Our starting design is a nanobody that lays its CDR3 loop across a largely hydrophobic, helical face of a eukaryotic SKP1-like protein. All structures and binding effects here are a prediction model's presumably reasonable guesses, not measurements.

The target: MITLRSSDGEEFAVTETVAKMSQTICHMIEDDCVDGTIPLPNVNSNILRLVIEYCNKHVPNEQPADGSNASQTDKETMAKWDKEFLNVDNSTLFNIILAANYLNIEGLLDLGCQKVADKMRGKTPEQIRETFDIKNDYSPEEEEEVRRENQWAFE

The starting nanobody: ELQLVESGGGLVQAGGSLTVSCAASGRTSGIYEMGWSRQAPGKERELVAGITSGGTTTYADTVKGRFTISRDNAKNTLYLQMNSLKPEDTAMYYCAAFAEVGPNELEFYWGQGTQVTVSG

Residues are numbered sequentially along each chain, not by an antibody scheme. The binder's Phe98 and Leu106 share the target's Phe94 and Ile97, while Phe108 and framework Trp110 cover the area around target Met120. Binder Tyr32 hydrogen-bonds to target Asn101, and binder Arg45 makes a backbone hydrogen bond with target Gly122. Each step modifies the best design so far, the baseline.

We begin with Tyr32Gly + Phe108Ile. Tyr32, in CDR1, rests on the target's Ile97, Leu98 and Asn101, and Phe108 on its Val116, Met120, Ile128 and Phe132. With these swaps, the binder may well bind far less avidly in the model. No reliable pose emerges. Losing two rings probably strips away too much packing, though their effects can't be separated.

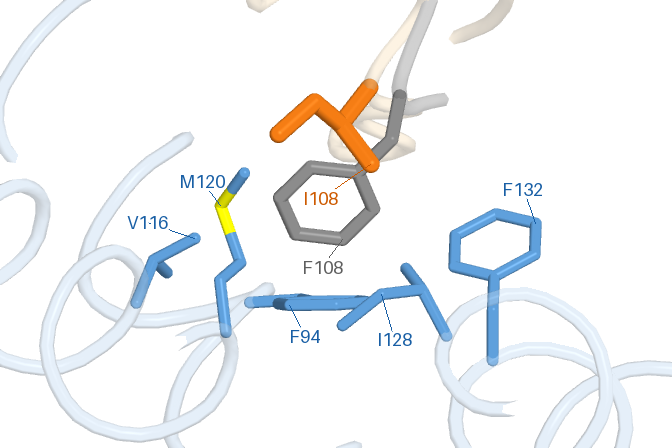
Phe108Ile overlaid on the earlier pose, with the old side chain gray, the new one orange, and target residues including Met120, Ile128 and Phe132 blue. In every panel, a dashed line is a polar contact in that particular model; the text counts only contacts that most of the models share.

Phe98Ile changes the CDR3 ring lying against target Phe94, Ile97, Cys113 and Val116. Summary of the prediction: a large setback. The binder has no dependable placement. Isoleucine is hydrophobic too, so shape seems to matter here.

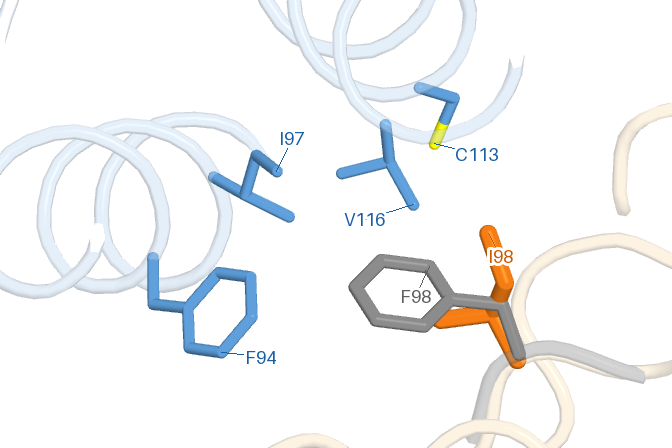
Phe98Ile on the earlier pose, with target Phe94, Ile97, Cys113 and Val116.

Next is Thr52Tyr + Glu100His. Thr52, in CDR2, grazes target Asp110, and Glu100, in CDR3, leans on target Leu98. If both are introduced, binding is predicted to weaken. The pose is uncertain, and either new ring could be an awkward fit.

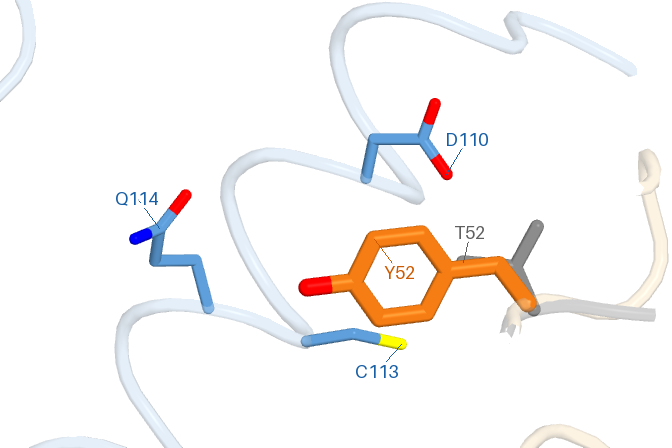
Thr52Tyr on the earlier pose, with target Asp110, Cys113 and Gln114.

Thr52Ala trims that same threonine beside target Asp110. With alanine, the binder is expected to bind less avidly, and its placement becomes unclear. Such a faint contact hardly explains the loss, although threonine's hydroxyl or branched shape may support the loop.

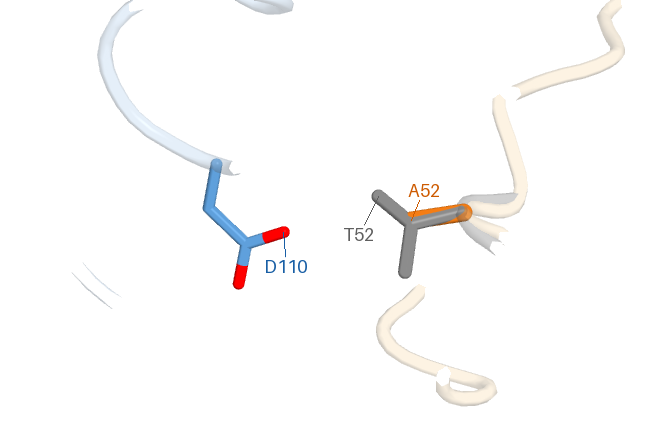
Thr52Ala on the earlier pose, with target Asp110.

Tyr32Trp enlarges the ring that meets target Ile97, Leu98 and Asn101. The computed verdict is a large setback, with no convincing pose. Tryptophan lacks tyrosine's hydroxyl and may simply be too bulky for this spot.

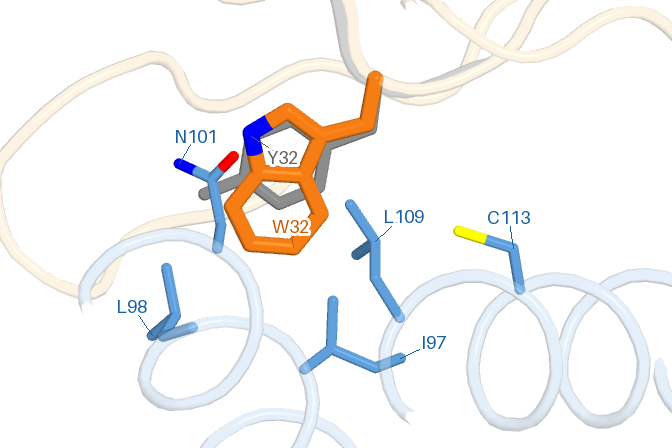
Tyr32Trp on the earlier pose, with target Ile97, Leu98 and Asn101.

Thr56Ser removes a methyl group from a CDR2 residue that brushes target Glu106 and Asp110. If it is introduced, predicted binding stays about the same. Serine still skims Asp110, suggesting the methyl does little. The baseline keeps threonine.

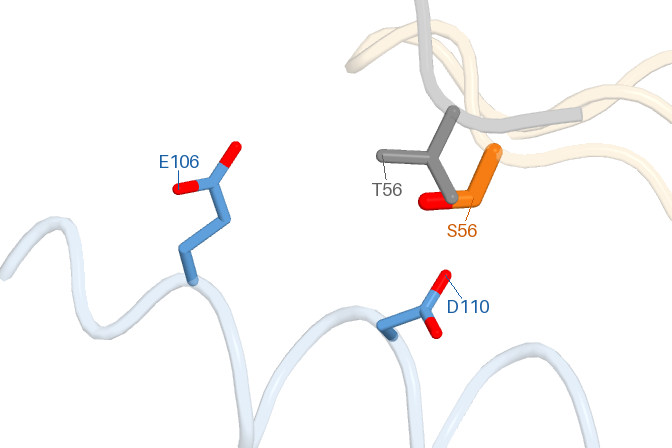
Thr56Ser beside target Glu106 and Asp110.

Phe98His puts a different ring where phenylalanine meets target Phe94, Ile97, Cys113 and Val116. With histidine, the modelled binder binds far less avidly and finds no clear pose. A smaller, polar ring probably suits this greasy patch poorly.

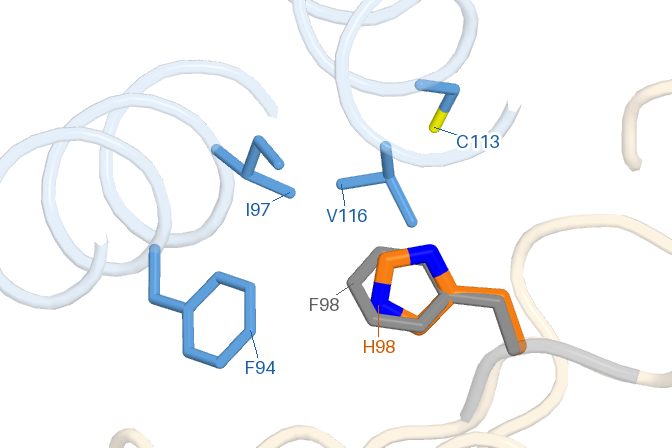
Phe98His on the earlier pose, with target Phe94, Ile97, Cys113 and Val116.

Leu106Tyr replaces the CDR3 leucine nestled against target Phe94, Ile97 and Leu98. The prediction, in short: a large setback. The resulting pose can't be trusted, but a long, rigid ring with a polar tip may not fit where leucine does.

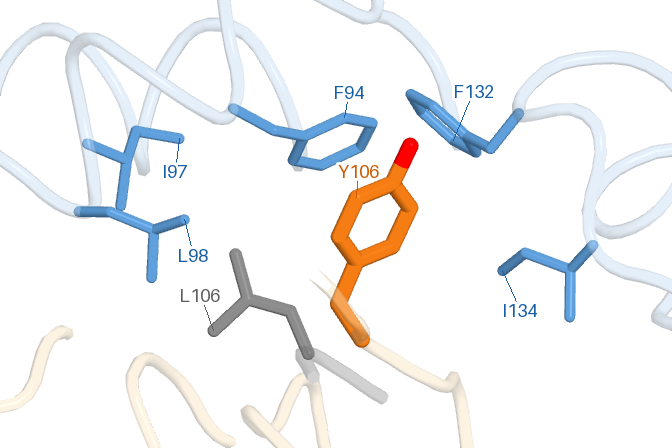
Leu106Tyr with target Phe94, Ile97, Leu98 and Phe132.

Thr52Tyr + Asn104Val alters Thr52, lightly touching target Asp110, and CDR3's Asn104, resting on target Leu98. If this pair goes in, binding is expected to weaken. No firm pose results. Every replacement of Thr52 so far has lost ground, which points toward the tyrosine without clearing the valine.

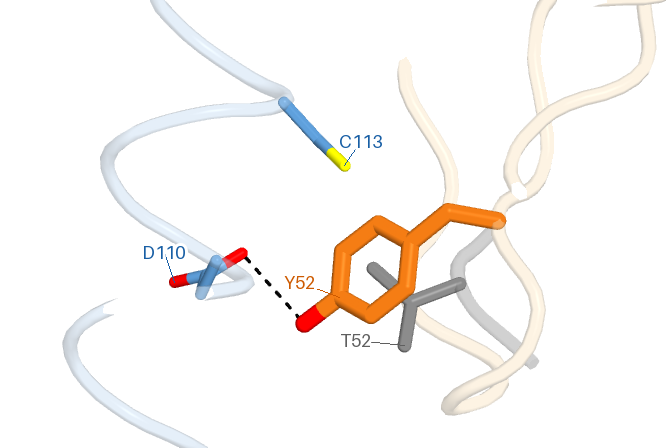
Thr52Tyr with target Asp110 and Cys113.

Ser53Arg lengthens a CDR2 residue that has no consistent contact with the target. With arginine, the binder is predicted to bind more avidly. Arg53 hydrogen-bonds to target Asn101, probably because its long side chain spans a gap that serine cannot. This becomes the baseline.

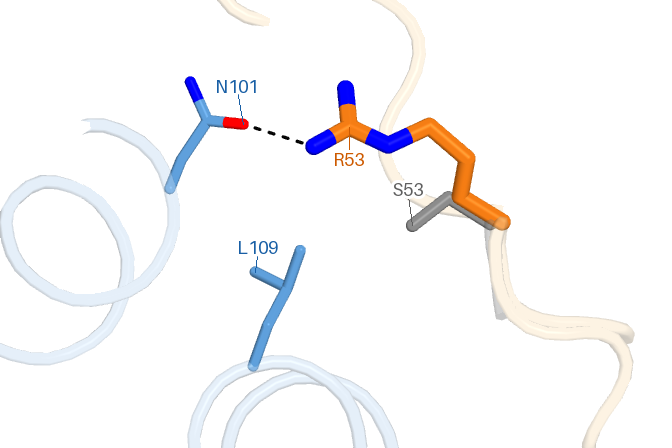
Ser53Arg with target Asn101 and Leu109, the old binder overlaid on the new pose.

Arg53Asn + Phe98Met changes that partner of target Asn101 along with Phe98, now resting on target Phe94 and Val116. The computed result is a setback, and the pose is unresolved. Asparagine may be too short to keep the hydrogen bond, and flexible methionine may pack less well than a ring.

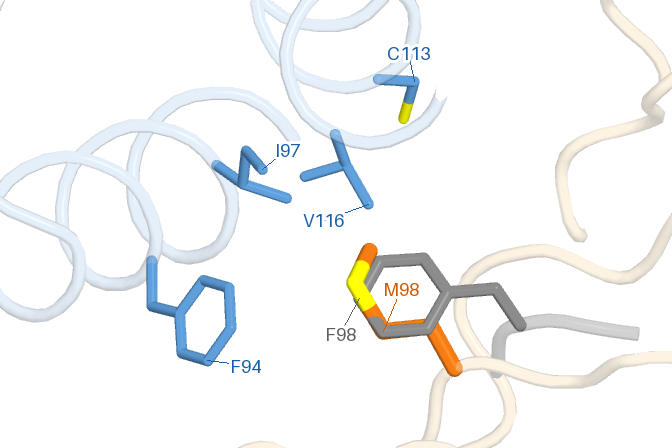
Phe98Met with target Phe94, Ile97, Cys113 and Val116.

Asn104Asp adds a negative charge where asparagine lies against target Leu98. If it is introduced, modelled binding is essentially unchanged. Aspartate only grazes Leu98, so that contact seems to count for little. Asn104 stays.

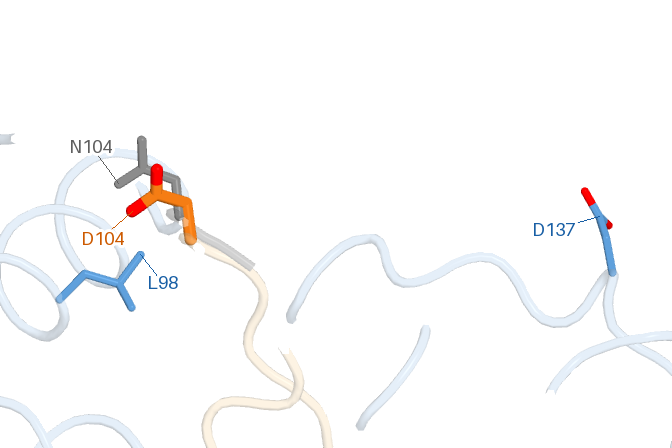
Asn104Asp with target Leu98 and Asp137.

Phe98Leu offers target Phe94 and Val116 an aliphatic group in place of the ring they touch. With leucine, the binder is expected to bind less avidly. Leu98 of the binder just reaches target Val116, and Asn104 loses its packing against the target. Leucine apparently fills too little of the space.

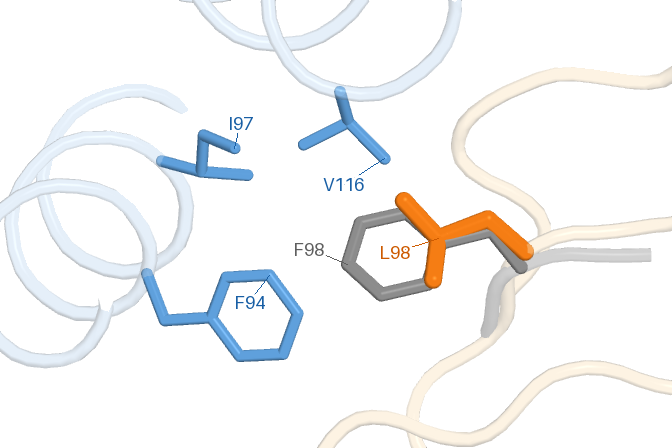
Phe98Leu with target Phe94, Ile97 and Val116.

Tyr32Leu + Glu100Gln edits CDR1 and CDR3 together. Tyr32 covers target Ile97 and Leu98 and hydrogen-bonds to Asn101, while Glu100 also contacts Leu98. Summary of the prediction: a large improvement. The pose shifts, placing Leu32 against target Leu109. Gln100 keeps the Leu98 contact and now hydrogen-bonds to Asn101, while binder Asn104 no longer packs against Leu98. Glutamine may take over tyrosine's polar job, leaving leucine a purely hydrophobic one, but neither swap can be credited alone. Both join the baseline.

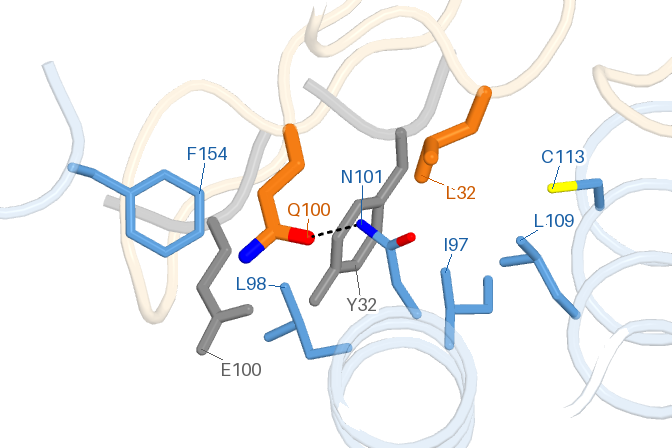
Tyr32Leu + Glu100Gln with target Ile97, Leu98, Asn101 and Leu109.

Phe98Asn + Gly102Arg stays within CDR3. Phe98 now sits on target Ile97, Cys113 and Val116, and Gly102 has no regular partner. If both swaps go in, binding is predicted to weaken sharply. There is no credible pose. A small polar amide at 98 is the likely cause, given the earlier swaps there, though losing glycine could also strain the loop.

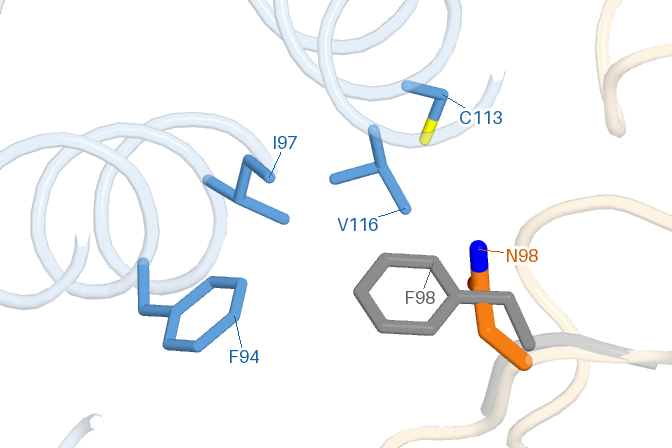
Phe98Asn on the earlier pose, with target Phe94, Ile97, Cys113 and Val116.

Also in CDR3, Pro103Leu + Leu106Gln replaces a proline skimming target Leu98 and a leucine pressed against target Phe94 and Leu98. With this pair, the modelled binder binds far less avidly, and its position is doubtful. Glutamine brings polarity to an oily surface and removing proline may loosen the loop, so either could be responsible.

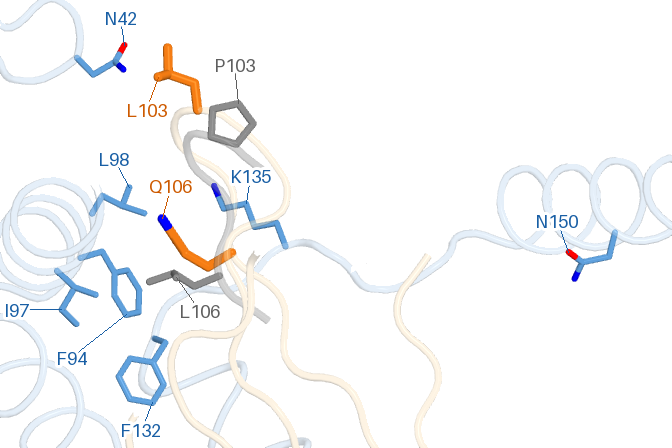
Pro103Leu + Leu106Gln with target Phe94, Ile97 and Leu98.

Glu33Leu replaces a CDR1 glutamate lying against target Cys113. The computed verdict is an improvement. Leu33 settles on target Val116 and Ala117. Elsewhere, binder Leu47 gains packing with target Met120, and binder Thr52 with target Cys113. Leucine probably spares the cost of burying a charge on a nonpolar surface. The swap is kept.

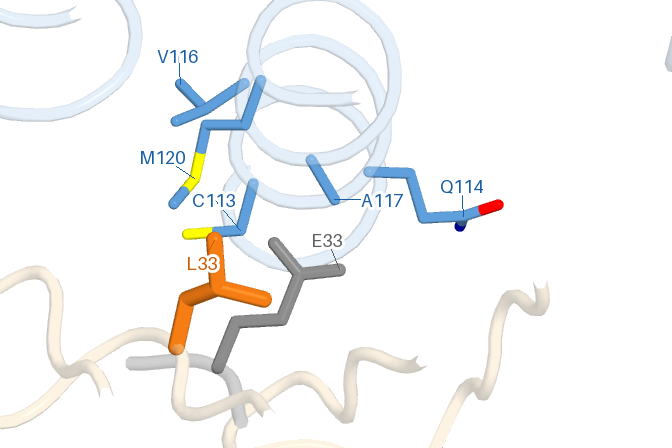
Glu33Leu with target Cys113, Val116, Ala117 and Met120.

The best design overall carries Tyr32Leu + Glu33Leu + Ser53Arg + Glu100Gln. It has a confidently modelled interface and is predicted to bind far better than the start.

Its sequence: ELQLVESGGGLVQAGGSLTVSCAASGRTSGILLMGWSRQAPGKERELVAGITRGGTTTYADTVKGRFTISRDNAKNTLYLQMNSLKPEDTAMYYCAAFAQVGPNELEFYWGQGTQVTVSG

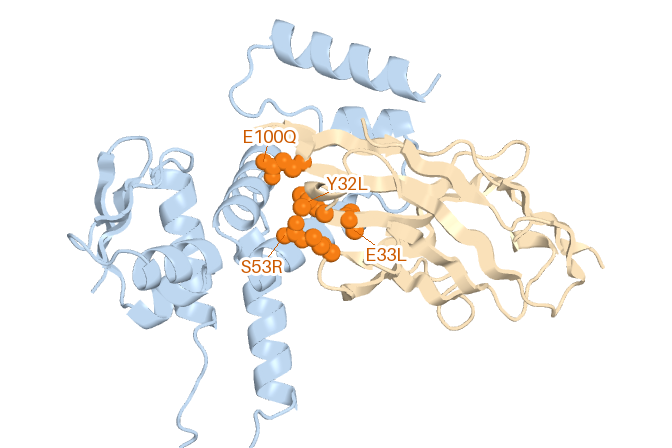
The whole final complex, with the target pale blue, the binder pale orange, and side chains that differ from the start as orange spheres.

So what does this target want? The predictions favor a closely fitted hydrophobic core. Binder position 98 prefers phenylalanine, against target Phe94, Ile97 and Val116, and position 106 prefers leucine beside it. Phe108 covers target Val116, Met120, Ile128 and Phe132, though it was only changed as part of a pair. Leucines at 32 and 33 extend the core along the target from Leu109 to Ala117, with framework Leu47 and Trp110 adding packing farther along.

Around that core, the predictions favor polar side chains that can reach a partner. The binder's Arg53 and Gln100 hydrogen-bond to target Asn101, and its Thr52 and Thr56 to target Asp110. Positions 56 and 104 tolerate conservative swaps, at least before the pose shift. The changes to avoid are smaller or more polar residues at 98, tryptophan at 32, a return to glutamate at 33, tyrosine and possibly glutamine at 106, and alanine or probably tyrosine at 52.